The target was a polymerase beta nucleotidyltransferase domain-containing protein from unclassified Bacteroidota.

Target sequence: MSASSSDLATALARVLRAQRGVRFAVLYGSHAEGRATPVSDLDVAVYVDDAGDVLAVAAVLDEAFPEVHVDLVDLSVQPSLVYYEILASGRLLFARDDAFFKKEKLRVMREYLDFRPTYERMLDAMDRRIEAGDYGQPA

Starting minibinder sequence: SRRAERIRQLVARVRAARREFERAKALGRPAENAVIKEMGQGLAFYARRYGRSDSPELREALRDFERAMR

Predicted complex (target, then binder):
């Protein structure tokens, strides 16, 4: 019986919780969405106290999960659009401080909601210019 | 194919975002530039997850975008 995404999430949470600089961690992508294949990347996002800690966390994950490619994102330095998408589509693995996590989630949600109308307008305008050939379309 | 069409659309969007960012930067429009940057980072994040390994053109578009933002 192959390991399930739930078993992988439990193992990830154990490994990442041992890294004291990690405030919380989120599993996202195909494993979080229940559509992972044997060749799927392990998509993990962490919030670290110090951005320099990300390399140490990556090394620990590579050691713990040598048979899978781990794609690690540092949430502490992401723009609100990326941060929000990870929180919305992902599964919380653990939060060392629940109050901090809830405060961050609310902050990111507010920033995203403030930005969303601008994002949608700009994407729509850009799509129209692409369709009109304004960026030099391929032949 | 439907997959090939979506990859072409992603490439076009990433390239367009890069050009919008460069234009706003060249014109000295930092508020507009910041919004374009955030939009483009979202597109790039999605594109990396969806089609990175399957398209040399998408990988090139993403590299060009990253360089422009530096």
């Amino acid at each position: 019986m192959s390991a399930s995404s739930s078993d992988l999430a439990t193992a990830l949470a154990r490994v990442l919780r041992a890294q004291r600089g990690v405030r919380f961690a989120v599993l996202y992508g195909s494993h979080a969405e229940g559509r992972a294949t044997p060749v799927s990347d392990l998509d993990v996002a962490v919030y670290v106290d110090d951005a320099g800690d990300v390399l140490a966390v990556a090394a620990v994950l590579d050691e713990a999960f040598p048979e899978v490619h781990v794609d690690l994102v540092d949430l502490s330095v992401q723009p609100s659009l990326v941060y929000y998408e990870i929180l919305a589509s992902g599964r919380l693995l653990f939060a060392r401080d629940d109050a901090f996590f809830k405060k961050e989630k609310l902050r990111v949600m507010r920033e995203y909601l403030d930005f969303r109308p601008t994002y949608e307008r700009m994407l729509d305008a850009m799509d129209r210019r692409i369709e009109a050939g304004d960026y030099g379309q391929p032949a | 194919s439907r997959r090939a069409e979506r990859i072409r659309q992603l490439v076009a969007r990433v390239r367009a975002a890069r050009r919008e960012f460069e234009r706003a930067k060249a014109l000295g429009r930092p508020a507009e530039n910041a919004v374009i940057k955030e939009m483009g980072q979202g597109l790039a994040f999605y594109a990396r997850r969806y089609g990175r390994s399957d398209s040399p053109e998408l990988r090139e578009a993403l590299r060009d975008f990253e360089r422009a933002m530096r």

All structures and effects on binding were computed rather than measured, and they may be in error.

The first replacement in the binder, R49K, was predicted to leave binding about the same. On helix 2, the arginine had lain against target D43 and formed a salt bridge with it, whereas the lysine paired with target E33. Trading one acidic partner for another probably preserved the electrostatic benefit. The starting sequence remained the incumbent, the best design so far and the basis for the next.

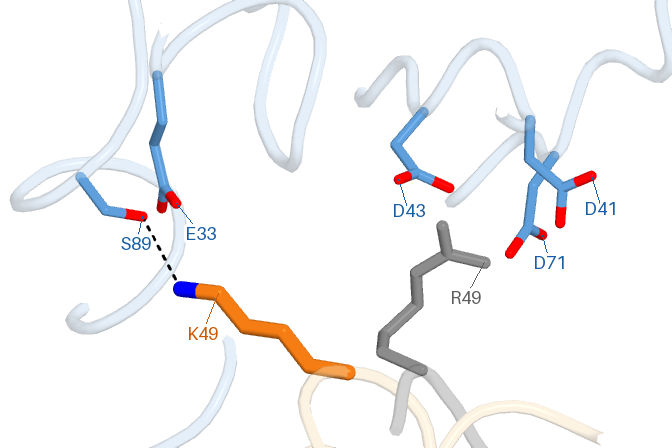
R49K among target E33, D41, D43 and D71, with the old side chain in gray, the new one in orange and target residues in blue. Throughout, dashed lines are the polar contacts of just the one model drawn; the description keeps to bonds found in a majority of the models.

R13N+I36V was predicted to weaken binding greatly. Binder R13, on helix 1, had rested against target M126 and formed a salt bridge with D127, while binder I36, on helix 2, had touched target M122. The design could not be placed reliably on the target, so the effects of the two shortened side chains could not be separated.

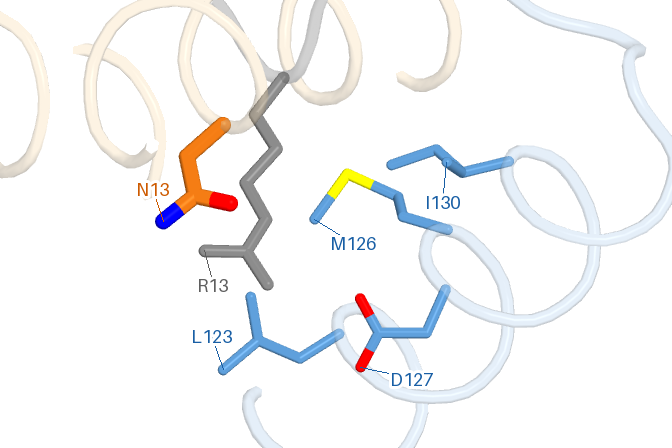
R13N with target L123, M126, D127 and I130.

With V35Q, the binder was predicted to bind more tightly, and this design became the incumbent. Both valine and glutamine at this helix 2 position lay against target F115, T118 and M122. Glutamine can offer its methylene groups to such a surface while leaving its amide in water, but the unchanged contacts did not explain the gain.

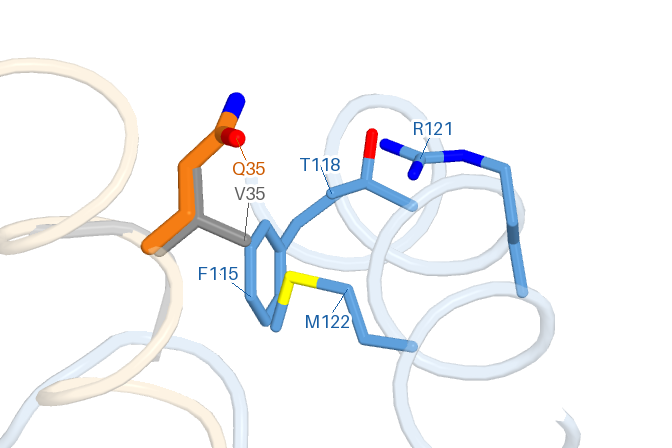
V35Q beside target F115, T118, R121 and M122.

R13N on its own was computed to be highly unfavorable. In the incumbent, the arginine had stretched across target L123 and M126 to pair with D127; with asparagine, no dependable binding mode emerged. Asparagine is short and neutral, so it probably supplied neither the nonpolar contact nor the charge pairing. This replacement could therefore have accounted for the earlier result with R13N+I36V.

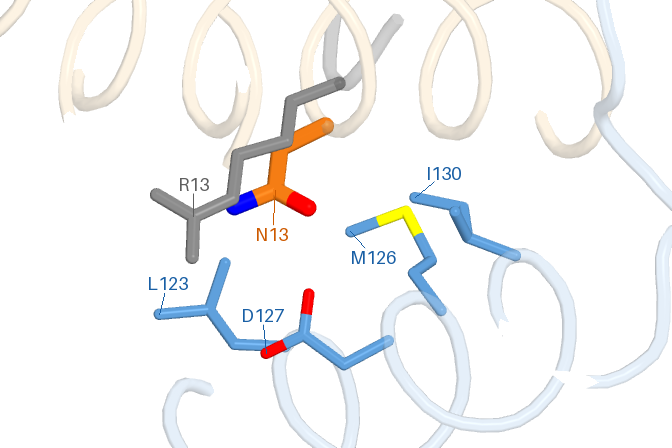
R13N alongside the target helix bearing L123, M126, D127 and I130.

A16R+F45M was expected to hurt severely. Binder A16, on helix 1, had nestled among target M126, I130 and Y135, and binder F45, on helix 2, had met target Y28, V82, E85 and I86. The arrangement of the new complex was uncertain. Arginine may have been too large for the space around the alanine, although loss of the aromatic ring could also have contributed.

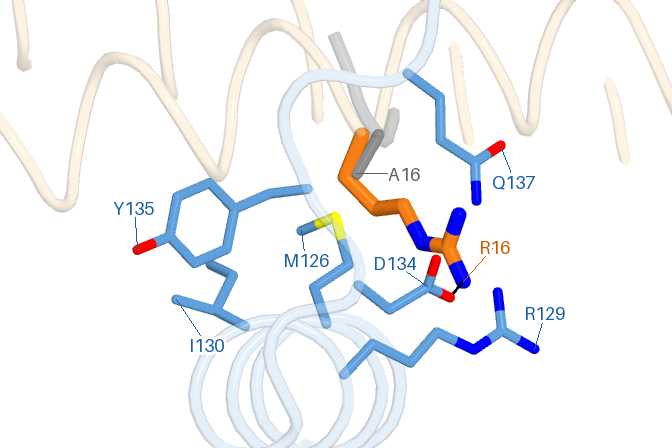
A16R with target M126, R129, I130 and Y135.

The single replacement F45Y was predicted to impair binding. The tyrosine ring kept the phenylalanine's neighbors, target Y28, V82, E85 and I86, so the contacts gave no clear cause. One possibility was that the added hydroxyl gave up water in a partly nonpolar site without gaining a hydrogen bond.

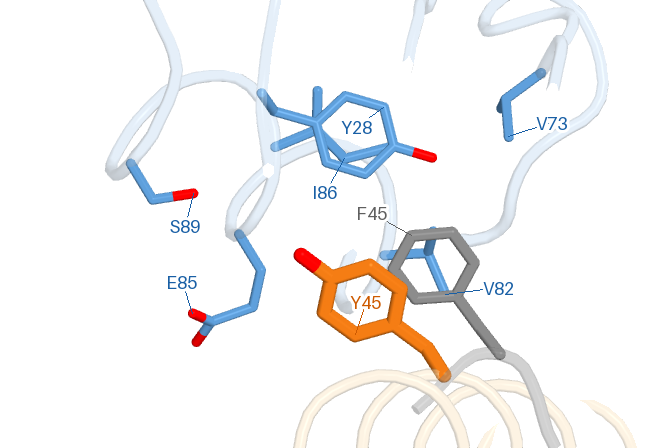
F45Y among target Y28, V73, V82, E85 and I86.

The R13S+Q35W design was predicted to bind far more weakly. It removed the arginine that had engaged target L123, M126 and D127, and put a bulky ring where glutamine had met target F115, T118 and M122. No trustworthy placement was obtained. Given the result with R13N, loss of the arginine may have been enough, and the tryptophan's own effect remained unknown.

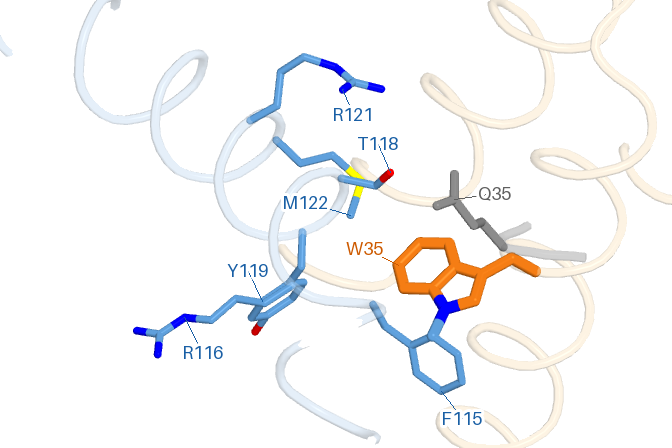
Q35W near target F115, T118, Y119 and M122.

A12T+E20M, both on helix 1, was computed to be strongly unfavorable. Threonine retained the alanine's contact with target I130. Binder E20 had formed a salt bridge with target R129 and had both touched and hydrogen-bonded to target Y135, whereas methionine reached only target M126. Binder E38 also lost its hydrogen bond to the backbone of target S80. The missing polar interactions of E20 were the likeliest cause, though neither replacement was tested alone.

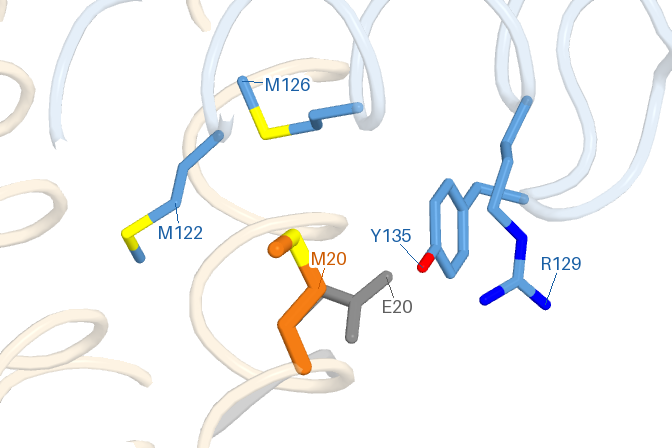
E20M with target M122, M126, R129 and Y135.

I36W was expected neither to help nor to hurt appreciably, and it was not retained. Tryptophan kept the isoleucine's contact with target M122 and extended to M126. Elsewhere, binder E38 lost its hydrogen bond to the target S80 backbone, and binder L43 parted from target L123. These losses may have offset the extra surface covered by the ring.

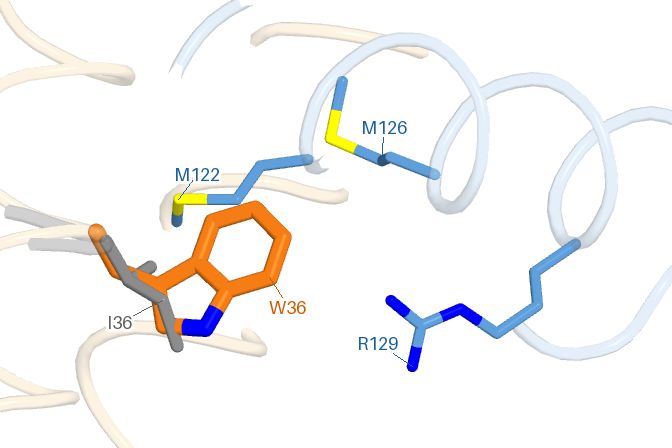
I36W beside target M122, M126 and R129.

Predicted binding was essentially unchanged by R19Y, and the incumbent stood. This helix 1 arginine had leaned on target Y135 and hydrogen-bonded to its backbone. Tyrosine preserved the contact without the bond, suggesting that the bond contributed little or that the ring made up for it.

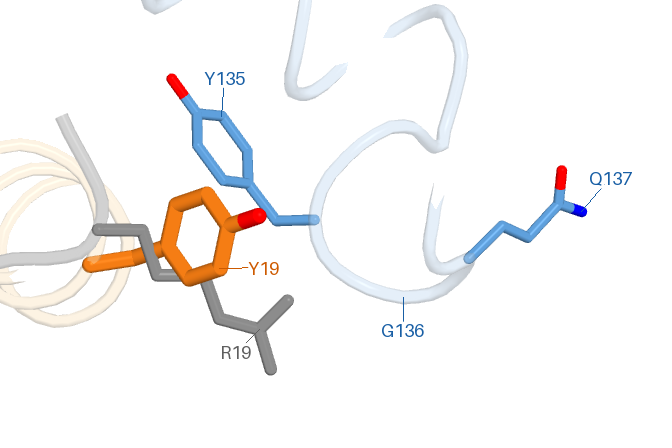
R19Y near target Y135, G136 and Q137.

A16Q was predicted to weaken binding. Glutamine touched target M126, I130 and Y135, as alanine had, but binder R19 and E20 lost their hydrogen bonds to target Y135, and E20 no longer lay against it. A salt bridge gained between binder R49 and target E85 evidently did not compensate. The larger side chain probably crowded its neighbors away from the target loop, consistent with the design containing A16R.

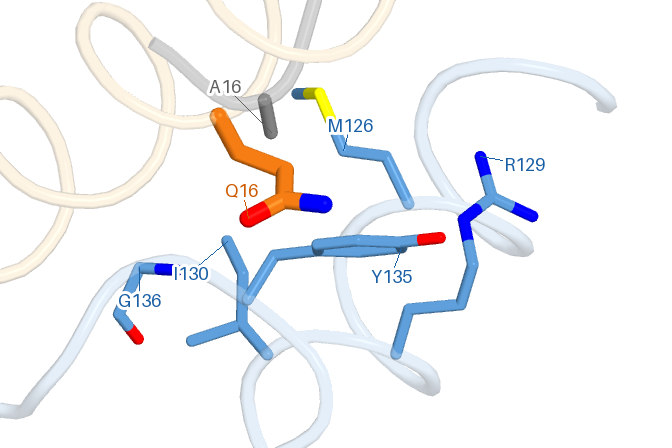
A16Q among target M126, R129, I130 and Y135.

R19Y+M39V was computed to be roughly neutral and was not carried forward. Tyrosine again touched target Y135 without the backbone hydrogen bond. On helix 2, binder M39 had contacted target Y119, M122, L123 and M126; valine kept Y119 and M122, lost the others and added target F115. Target M126 also exchanged its contact with binder R13 for one with binder A17. The interface appeared able to settle around a smaller aliphatic residue at position 39.

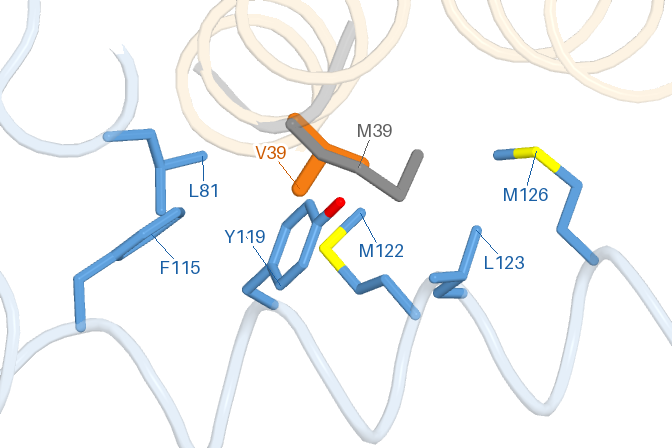
M39V with target F115, Y119, M122, L123 and M126.

G42V was predicted to improve binding, and it joined V35Q in the incumbent. The helix 2 glycine had only grazed target L81 and V82, whereas valine fitted against target P79, L81, V82 and Y119. It probably filled a vacant hydrophobic hollow, and replacing glycine may also have steadied the helix. Nearby, binder Y46 gained a hydrogen bond to target E85, and binder F45 left target Y28 while gaining V73 and Q78. Binder E38 lost its contact with target P79 and its bond to the S80 backbone.

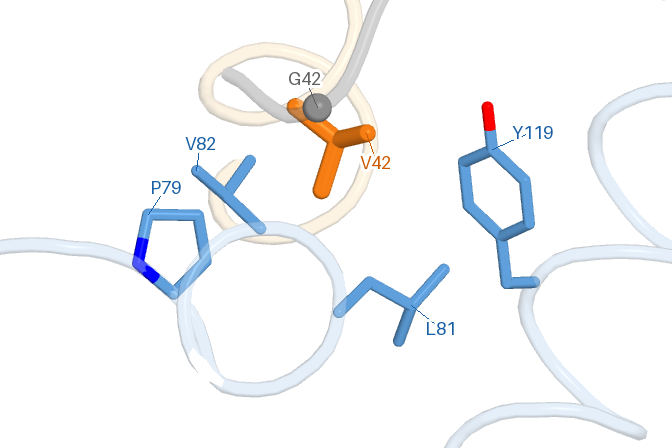
G42V among target P79, L81, V82 and Y119.

With R19M+E20A, the binder was predicted to bind much more weakly. Methionine stayed against target Y135 without the arginine's hydrogen bond, while alanine made no lasting contact in place of the glutamate's links to target R129 and Y135. Other contacts shifted both ways: binder F45 regained target Y28, for example, while binder M39 lost target L123. Because R19Y had been tolerated and the design containing E20M had also fared poorly, removal of E20 was the more probable cause.

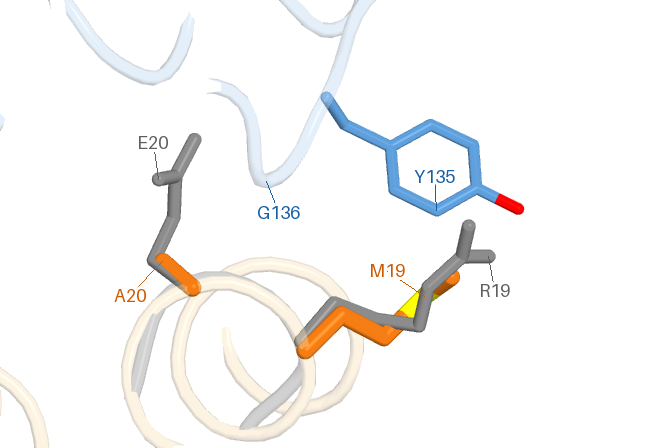
R19M+E20A near target Y135 and G136, with the old binder superimposed on the new pose.

M39Y was predicted to impair binding severely. Tyrosine met the same target residues as methionine, Y119, M122, L123 and M126, but the surroundings rearranged. Binder R13, Q35 and V42 lost contact with target M126, F115 and P79, respectively, while binder A17 and E20 gained target M126 and binder F45 gained target Y28. Since valine had been tolerated here in an earlier design, the rigid ring was probably too bulky for this central site.

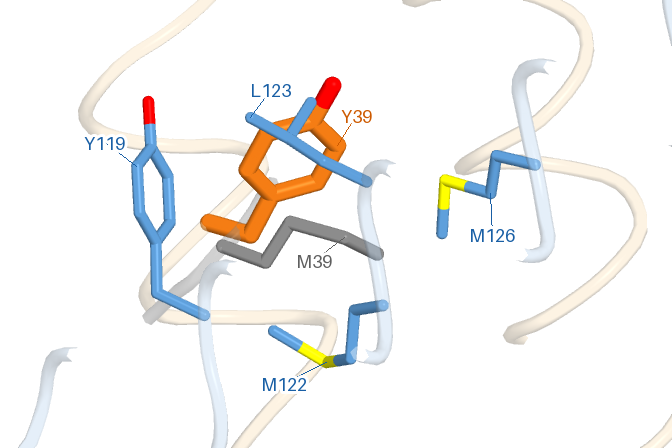
M39Y with target Y119, M122, L123 and M126.

L43Y was expected to hurt greatly. The helix 2 leucine had made a nonpolar contact with target L123, and the tyrosine design had no well-defined position on the target. A longer ring with a polar tip may not have fitted there, but no new contacts were available to support that reading.

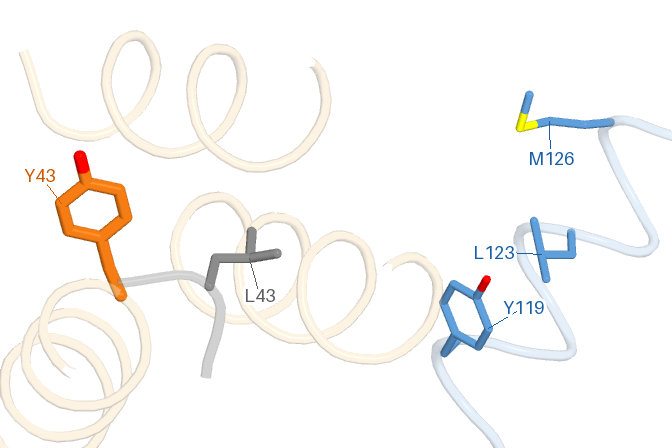
L43Y beside target Y119, L123 and M126.

R19L+R49K was computed to be favorable, and both replacements entered the incumbent. Leucine kept the contact with target Y135, and binder R15 took over hydrogen bonding to that residue's backbone. Lysine maintained the salt bridge with target D43 and added contact with target Y28. Binder R23 was no longer close to the like-charged target R129, although binder Q35 and I36 lost touch with target T118 and M122, respectively. R49K had been neutral in the starting sequence, but the background had since changed, so the gain could not be assigned to either replacement.

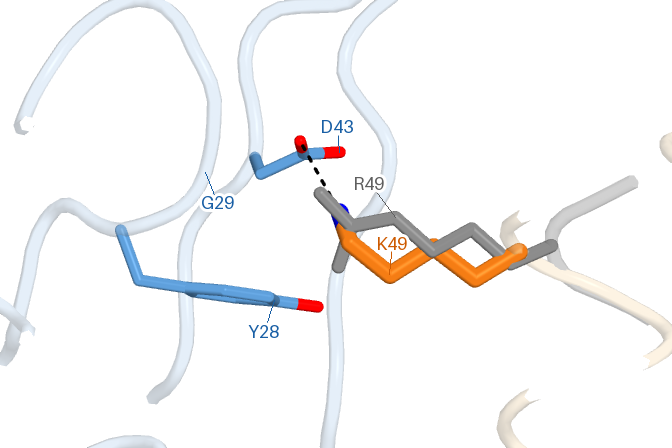
R49K with target Y28, G29 and D43.

A12I+Q41R was predicted to weaken binding and was discarded. Isoleucine kept the alanine's contact with target I130 and also reached target Q137, while arginine, on helix 2, lay against target P79 as glutamine had. Binder Q35 recovered target T118 and binder E38 its bond to the target S80 backbone, but binder R15 lost its bond to the target Y135 backbone. Added bulk at position 12 may have disturbed that loop, though the mixed changes did not settle the cause.

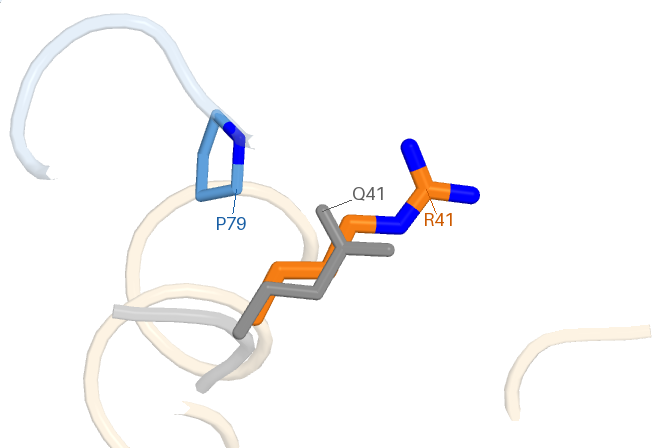
Q41R beside target P79.

The best design overall carried V35Q+G42V+R19L+R49K and was predicted to bind far more tightly than the starting binder, with a confidently modelled interface.

Final sequence: SRRAERIRQLVARVRAARLEFERAKALGRPAENAQIKEMGQVLAFYARKYGRSDSPELREALRDFERAMR

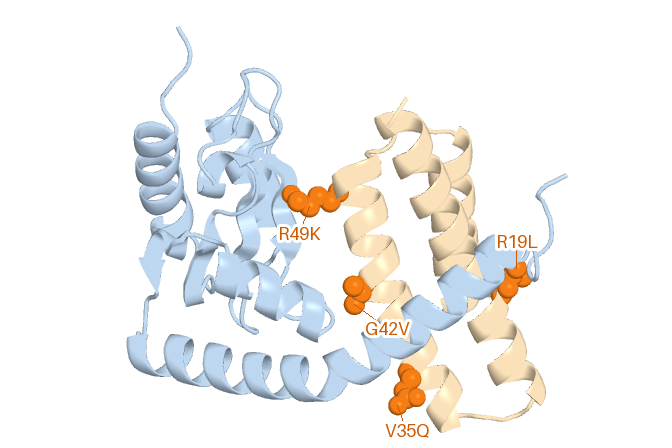
The whole final complex, with the target in pale blue, the binder in pale orange and the side chains that differ from the start as orange spheres.

Taken together, the predictions favored a closely fitted nonpolar center flanked by complementary charges. On binder helix 1, they favored arginine at 13 to cross target L123 and M126 and reach D127, a small residue at 16, and probably glutamate at 20 for target R129 and Y135. Position 19 was more permissive, with arginine, tyrosine or leucine able to cover target Y135.

On binder helix 2, the predictions favored glutamine over valine at 35, methionine or a smaller aliphatic residue at 39, valine at 42 for the hollow by target L81 and V82, leucine at 43 and phenylalanine at 45. Either positive side chain at 49 found an acidic partner, and binder E38, never replaced, hydrogen-bonded to target S80. The changes they argued against were shortening R13, removing the carboxylate of E20, enlarging A16, and placing tyrosine at 39, 43 or 45.